Researcher: The target is bacterial 6,7-dimethyl-8-ribityllumazine synthase.

Target sequence: MQPTAIDSKSKNHHGERVAFIQACWHKDIVDQSRKGFVAEMIAQGYQESEIDFFEVGGAFELPLHAKLLAKTGRYAGIVAAALVVDGGIYRHEFVAQSVVSGLMQVQLETEVPVFSVSLTPHHFHAGEELHHKFFFEHFVHKGQEAAKTCADTLHKMRVLRRSEHRAVAV

Starting minibinder: SNKLVLEILEIILDIYLAAKETIDEDDEEDRDFFIRLIRVAKRILKFLIKIYKGSGDEELYMFMVFMYEYYDDRERDLEEKRNR

The predicted pose of the binder on its target:
């Protein structure tokens, strides 16, 4: 009897925790990315109890929250999810670029990987049934993609850190 | 007209969602059917994108590009299941 893929992956992650931070703007759509993320992480052998969930007011708050969570040392990885559209005091392109740059800086400074979910700088028209229907489905898929990337990256980092640890004799 | 195009886009999405709800992605025949359906949707989208490139309706153009990219990602995912 060979072990299932789930059993093998469970053994590989040994108690690693993940933080999922989401912005509250367009919450019904962004919640779909959490749904997709959780479902895929479970398929990868994680438990839902190994994922902590956080909400922030908007995408602009994501980098600082990610940095503070990374600095706790509790998380092997951090996911930041938002839908960025026009309608705030800043242009959506400026917000998206600033958030992505900030999240990149967090992961390089803390060495905790940060995964972003759909910081798309598009004109979203609230009330347009077609746009809502599409993004509602699209965000589930983006959440699943983030989970696949997260699980794979965490595995590769475990391997890298194990090799680095053995190689450093100082 | 844009109204007609929006109706076409909604029909494409509705057909996709109905198929997704019905098929079993682990069944080879269902998976192959779903891939072929997605490819038809992508051909329609590619045609509409070509017509609307540079038309001045940037929002509709970009939305169709997003739909195309989503369907492309889904096709790739399903092909990966088939090919192992």
């Amino acid at each position: 009897m060979q072990p299932t893929a789930i059993d093998s992956k469970s053994k590989n992650h040994h108690g690693e925790r993940v933080a999922f931070i989401q912005a509250c703007w367009h919450k019904d759509i962004v919640d779909q990315s959490r749904k997709g993320f959780v479902a895929e992480m479970i398929a990868q052998g994680y438990q839902e109890s190994e994922i902590d969930f956080f909400e922030v007011g908007g995408a602009f708050e994501l980098p600082l929250h990610a940095k503070l969570l990374a600095k706790t040392g509790r998380y092997a990885g951090i996911v930041a999810a938002a839908l960025v559209v026009d309608g705030g005091i800043y242009r959506h392109e400026f917000v998206a670029q600033s958030v992505v740059s900030g999240l990149m800086q967090v992961q390089l400074e803390t060495e905790v990987p940060v995964f972003s979910v759909s910081l798309t700088p598009h004109h979203f028209h609230a009330g347009e049934e077609l746009h809502h229907k599409f993004f509602f489905e699209h965000f589930v898929h983006k959440g699943q993609e983030a989970a696949k990337t997260c699980a794979d990256t965490l595995h590769k980092m475990r391997v890298l850190r194990r090799s680095e640890h053995r190689a450093v004799a100082v | 007209s844009n109204k007609l195009v929006l109706e076409i886009l909604e029909i494409i999405l509705d057909i996709y969602l109905a198929a997704k709800e019905t098929i079993d992605e682990d069944d080879e025949e269902d998976r192959d059917f779903f891939i072929r359906l997605i490819r038809v949707a992508k051909r329609i989208l590619k045609f509409l994108i070509k017509i609307y490139k540079g038309s001045g309706d940037e929002e509709l153009y970009m939305f169709m590009v997003f739909m195309y990219e989503y369907y492309d990602d889904r096709e790739r995912d399903l092909e990966e299941k088939r090919n192992r």

All structures and binding outcomes here come from computation, not measurement.

The first design is Y70→L/D77→N, in the binder's third helix. Y70 lies against target F134, E137, H138 and H141 and hydrogen-bonds to E137, while D77 grazes target H141 and K148. What happens?

Modeller: Predicted affinity is lower, and the binder has no reliable placement. Leucine may be a poor substitute for a polar ring among these residues, though either edit could be responsible. The starting binder remains the parent sequence, the best so far, on which each design is built.

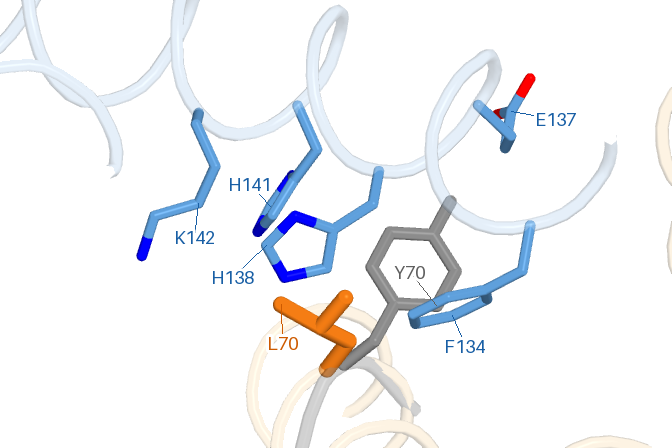
Y70→L, overlaid on the parent's pose near target F134, E137, H138 and H141, with the old side chain gray, the new one orange and target residues blue. Here and below, any dashes link polar atoms that lie close in one sampled model; the discussion ignores those that don't recur across predictions.

Researcher: What about L6→V/L17→N in the first helix? L6 brushes target L130, and L17 rests on target K133 and E137.

Modeller: This design is predicted to bind worse. V6 settles against L130, but N17 hardly reaches its neighbours, and binder E10 loses its salt bridge to K133. Leucine probably covers the carbon stems of those charged side chains better than polar asparagine does.

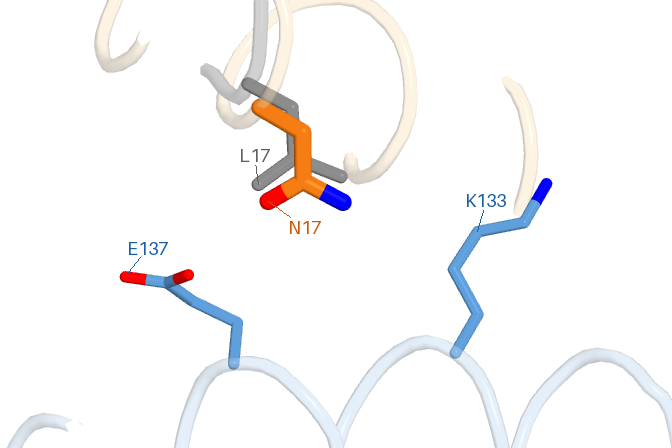
L17→N beside target K133 and E137.

Researcher: Next is F63→W/D77→I. F63 nestles among target L130, H131, F134 and F135, and D77 sits at the rim.

Modeller: Predicted affinity drops. W63 hydrogen-bonds to target H131 and the H123 backbone but gives up L130, and I77 finds no lasting partner. Binder D73 also slips off target H141, so the larger ring may disturb the fit along the helix.

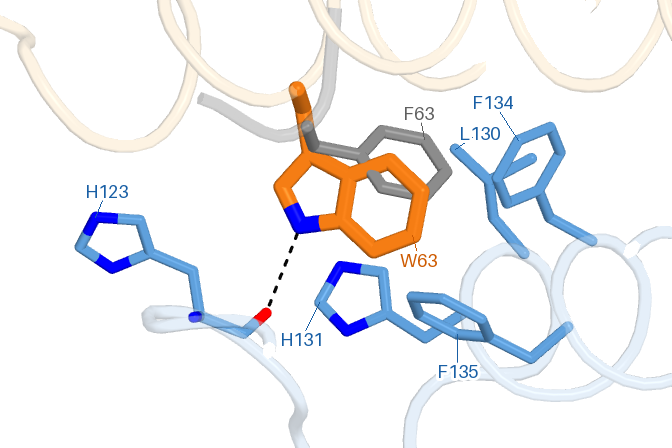
F63→W among target H123, L130, H131, F134 and F135.

Researcher: And L9→I/D73→H? L9 contacts target L130, while D73 leans on target H141, near the similarly charged E145.

Modeller: It is predicted to bind worse, with no dependable pose. Removing a charge repulsion sounds helpful, but histidine's bulk or isoleucine's branching might cost more. There are no trustworthy contacts to decide between them.

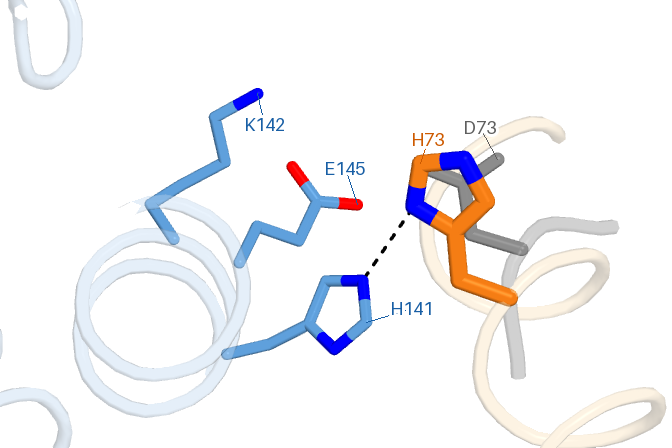
D73→H near target H141, K142 and E145.

Researcher: How does Y16→R/R74→N fare? Y16 only skims target E137, and R74 does the same to target H141.

Modeller: Predicted affinity is lower. R16 forms a salt bridge with E137, but binder K20 loses its own bridge to that residue, and N74 makes no consistent contact. The arginine seems merely to replace an existing ion pair.

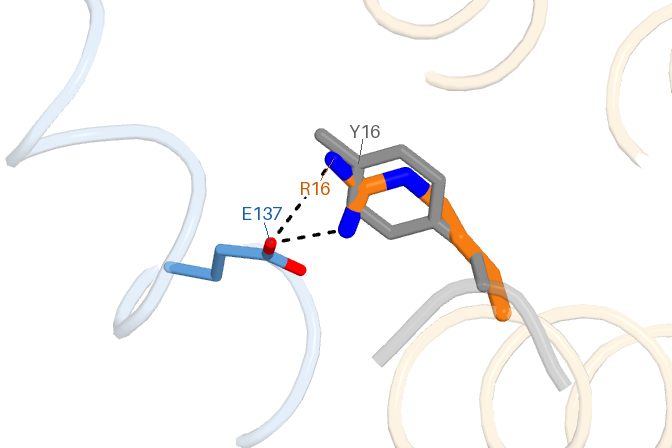
Y16→R beside target E137.

Researcher: Consider F63→T/F66→H. F63 fills the patch from target L130 to F135, and F66 lightly touches target H122 and F134.

Modeller: The pair is predicted to bind worse. T63 hydrogen-bonds to target H131, and H66 hydrogen-bonds to H122 and rests on F134. However, position 63 loses L130, F134 and F135. The new polar bonds probably cannot repay that hydrophobic contact.

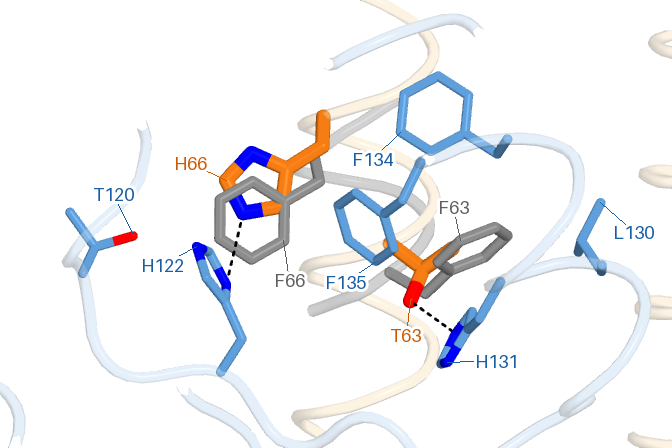
F63→T/F66→H with target H122, L130, H131, F134 and F135.

Researcher: What of L13→F/D73→S? L13 sits on target K133 and F134, and D73 is the acid near target H141 and E145.

Modeller: Predicted affinity is higher, so this becomes the parent sequence. F13 keeps both contacts and extends to target L130 and E137. S73 hydrogen-bonds to H141 and E145, although binder Y70 no longer rests on E137. Broader hydrophobic coverage and relief of the repulsion may both contribute.

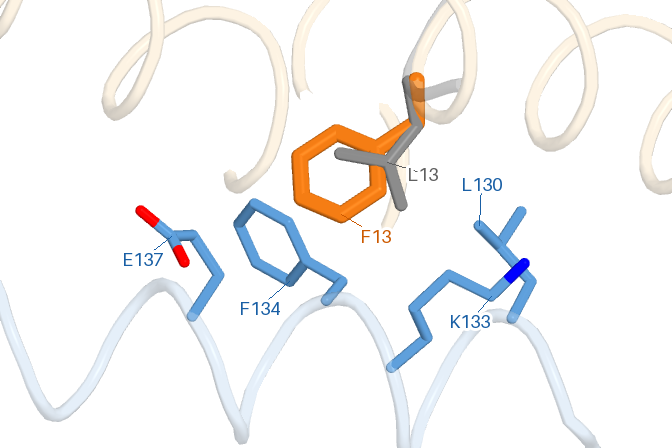
L13→F against target L130, K133, F134 and E137.

Researcher: Now L6→Q/M67→K. L6 just reaches target E128 and L130, while M67 lies on target F134.

Modeller: This is predicted to bind far worse, and its placement is uncertain. A likely cost is burying lysine's charge against F134, though the glutamine also removes a hydrophobic side chain.

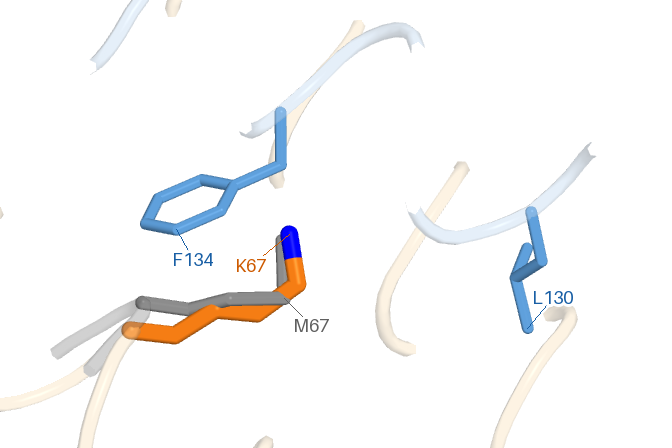
M67→K near target L130 and F134.

Researcher: What does E10→K/F63→L do? E10 touches target L130 and pairs with target K133, but is close to the acidic E129. F63 still occupies its hydrophobic patch.

Modeller: Predicted affinity is about unchanged, and the parent sequence stays. K10 bridges to E129 instead of K133. L63 keeps target L130, H131 and F135 but misses F134, while binder E59 gains target H131 and binder Y70 regains target E137. Gains and losses may cancel, and leucine appears to preserve much of the ring's role.

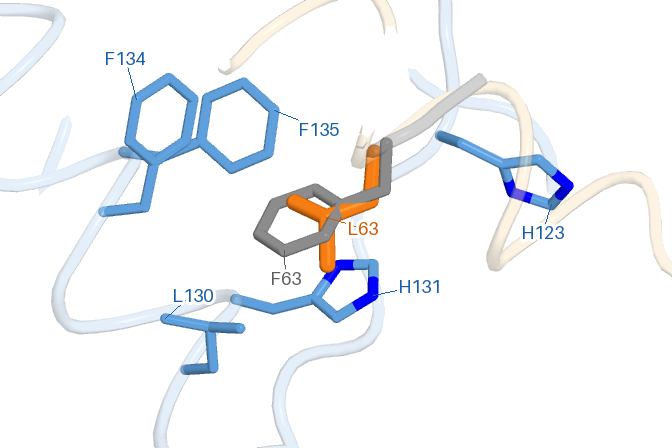
F63→L among target L130, H131, F134 and F135.

Researcher: Then M62→S/F66→Q? In the parent sequence, these residues lie against the target's loop, M62 on H123 and F66 on H122.

Modeller: Predicted affinity is much lower, and no convincing pose emerges. Both side chains become polar, which plausibly strips the nonpolar surface on which those histidines rest.

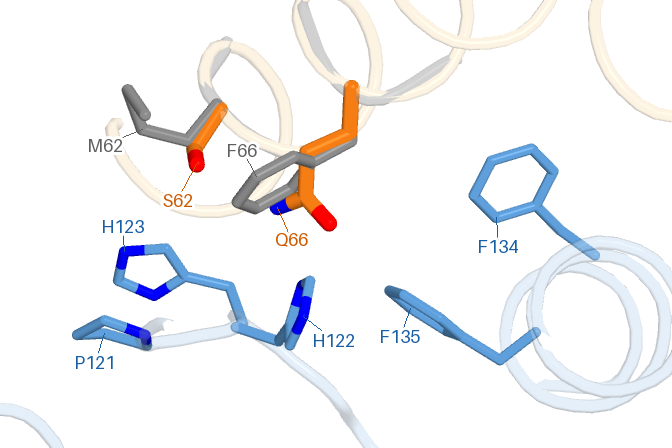
M62→S/F66→Q, overlaid on the parent's pose near target H122, H123, F134 and F135.

Researcher: Take F66→I/R74→V. F66 contacts target H122, and R74 now contacts target H141.

Modeller: This design is predicted to bind better, and both edits carry forward. I66 keeps H122 and adds target F134. V74 only brushes H141, but binder S73 now nestles against it. Compact hydrophobic side chains may let the helix seat more snugly, though neither edit can be credited alone.

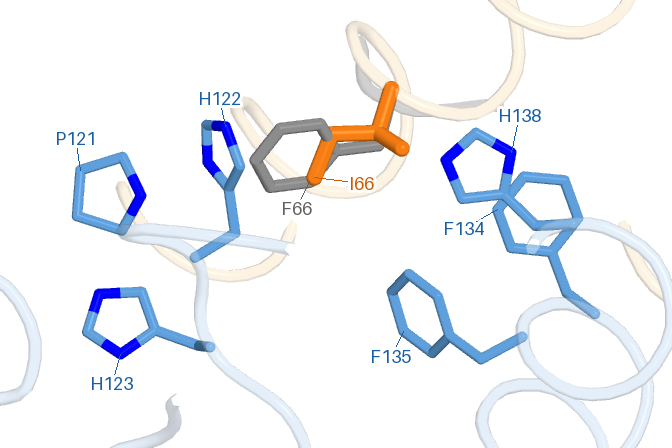
F66→I beside target H122, F134 and F135.

Researcher: What about F13→L/E59→K? F13 spans target L130, K133, F134 and E137. E59 touches target H123 and hydrogen-bonds to H125.

Modeller: Predicted affinity falls. L13 reaches only K133 and F134, although binder L9 moves onto L130. K59 keeps H123 but loses the hydrogen bond. This fits a preference for the broad ring at 13, an acceptor at 59, or both.

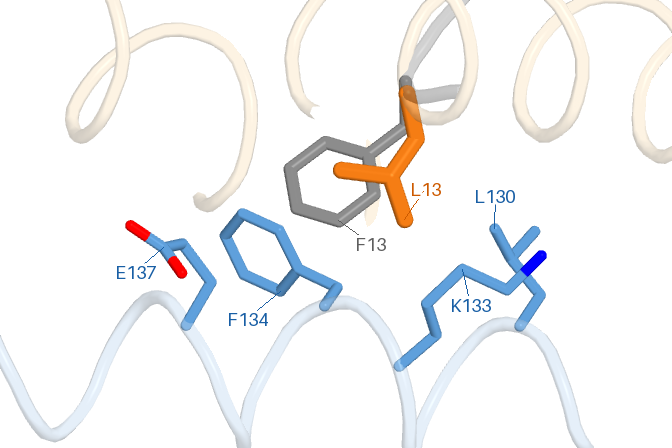
F13→L beside target L130, K133, F134 and E137.

Researcher: And L9→Y/F13→G? L9 now makes only glancing contact with target L130, while F13 covers the stretch from there to E137.

Modeller: It is predicted to bind much worse, without a credible pose. Glycine removes the whole side chain and tends to destabilize helices, but the bulky tyrosine may also do harm.

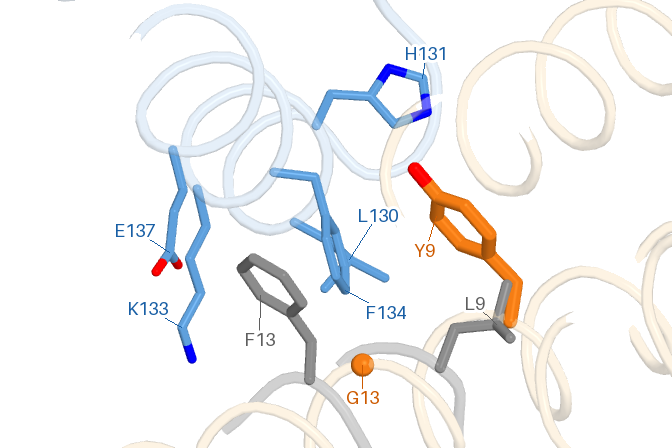
L9→Y/F13→G near target L130, K133, F134 and E137.

Researcher: How about L9→F/V74→F? Both old residues are peripheral, L9 grazing target L130 and V74 grazing target H141.

Modeller: Predicted affinity is far lower. Each ring still only skims the same target residue, so the extra bulk buys nothing visible. The contacts don't explain so large a drop.

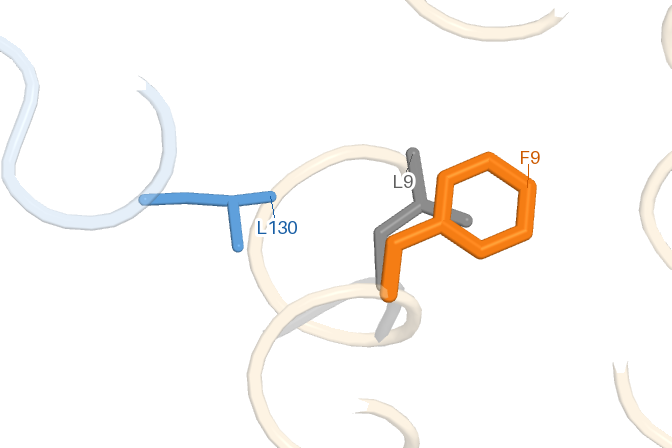
L9→F beside target L130.

Researcher: Next comes Y70→F/D77→S. Y70 rests on target F134, H138 and H141, and D77 is loosely beside target H141 and K148.

Modeller: This one is predicted to bind worse. F70 keeps the same neighbours, and S77 hydrogen-bonds to K148, so the contacts offer little explanation. Losing the ring's polar group or the negative charge near K148 might matter.

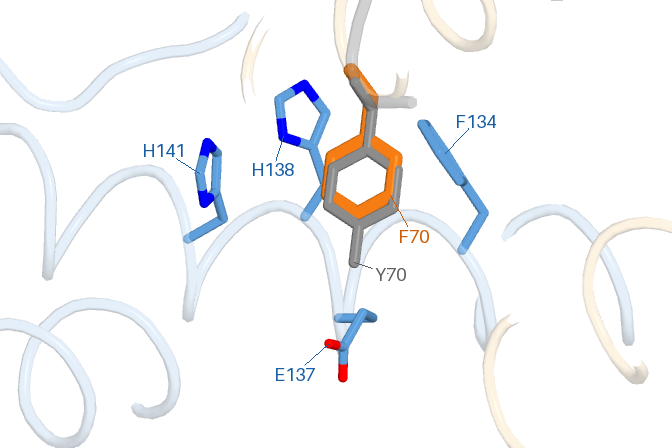
Y70→F among target F134, E137, H138 and H141.

Researcher: What happens with E69→D/Y70→H? E69 has no persistent target partner, and Y70 lies on target F134, H138 and H141.

Modeller: Predicted affinity is higher, and both edits are kept. H70 retains those contacts, adds target E137 and hydrogen-bonds to H138, while D69 stays clear of the target. A smaller, polar ring probably suits this partly polar site, though an indirect effect of D69 cannot be excluded.

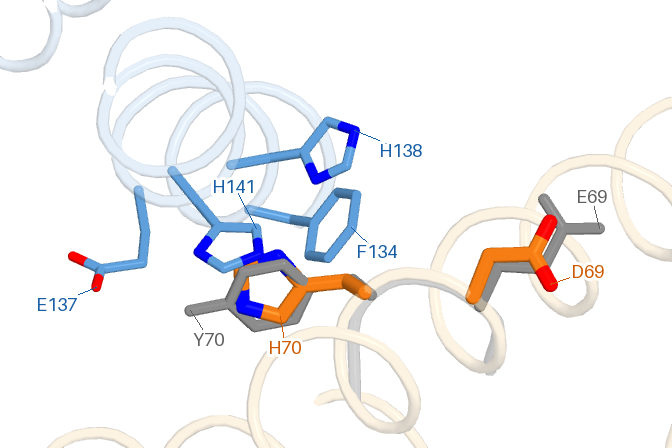
E69→D/Y70→H, with target F134, E137, H138 and H141.

Researcher: Which design is best overall?

Modeller: That last one, carrying L13→F/F66→I/E69→D/Y70→H/D73→S/R74→V. It is predicted to bind far better than the starting binder, and its interface is modelled with confidence.

Final sequence: SNKLVLEILEIIFDIYLAAKETIDEDDEEDRDFFIRLIRVAKRILKFLIKIYKGSGDEELYMFMVIMYDHYDSVERDLEEKRNR

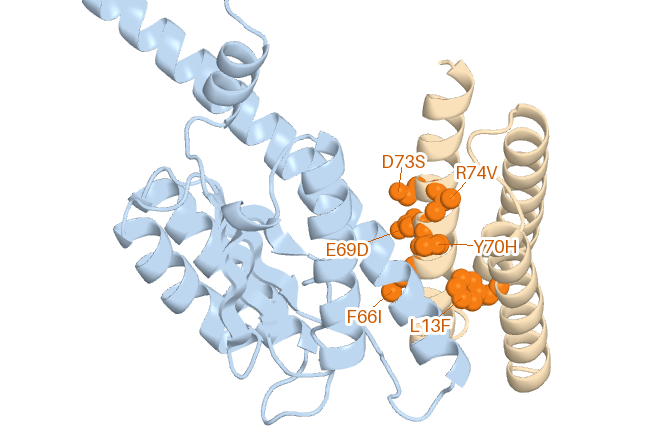
The whole final complex, with the target pale blue, the binder pale orange and side chains that differ from the start as orange spheres.

Researcher: So what does this target want from a binder?

Modeller: The predictions favor a hydrophobic centre around target L130, F134 and F135, supplied by the binder's first and third helices. That means a broad ring at binder position 13, phenylalanine or perhaps leucine at 63, and nonpolar side chains like I66 and M67. Binder L17 covers the stems of target K133 and E137.

Around that centre, they favor matched polar partners. Binder H70 hydrogen-bonds to target H138, small S73 to H141 and E145, and E59 to H125, with compact V74 resting on H141. In the final model, binder E10 and D14 pair with target K133, binder K20 with E137, and binder D77 with K148.

They disfavor polar replacements at binder 17, 62, 63, 66 and 67, tryptophan at 63, glycine at 13, and large rings at 9 and 74. Every design that changes L9 or D77 also has lower predicted affinity. Because the edits come in pairs, these preferences are inferences, but a new hydrogen bond or salt bridge repeatedly fails to help when an established contact is lost.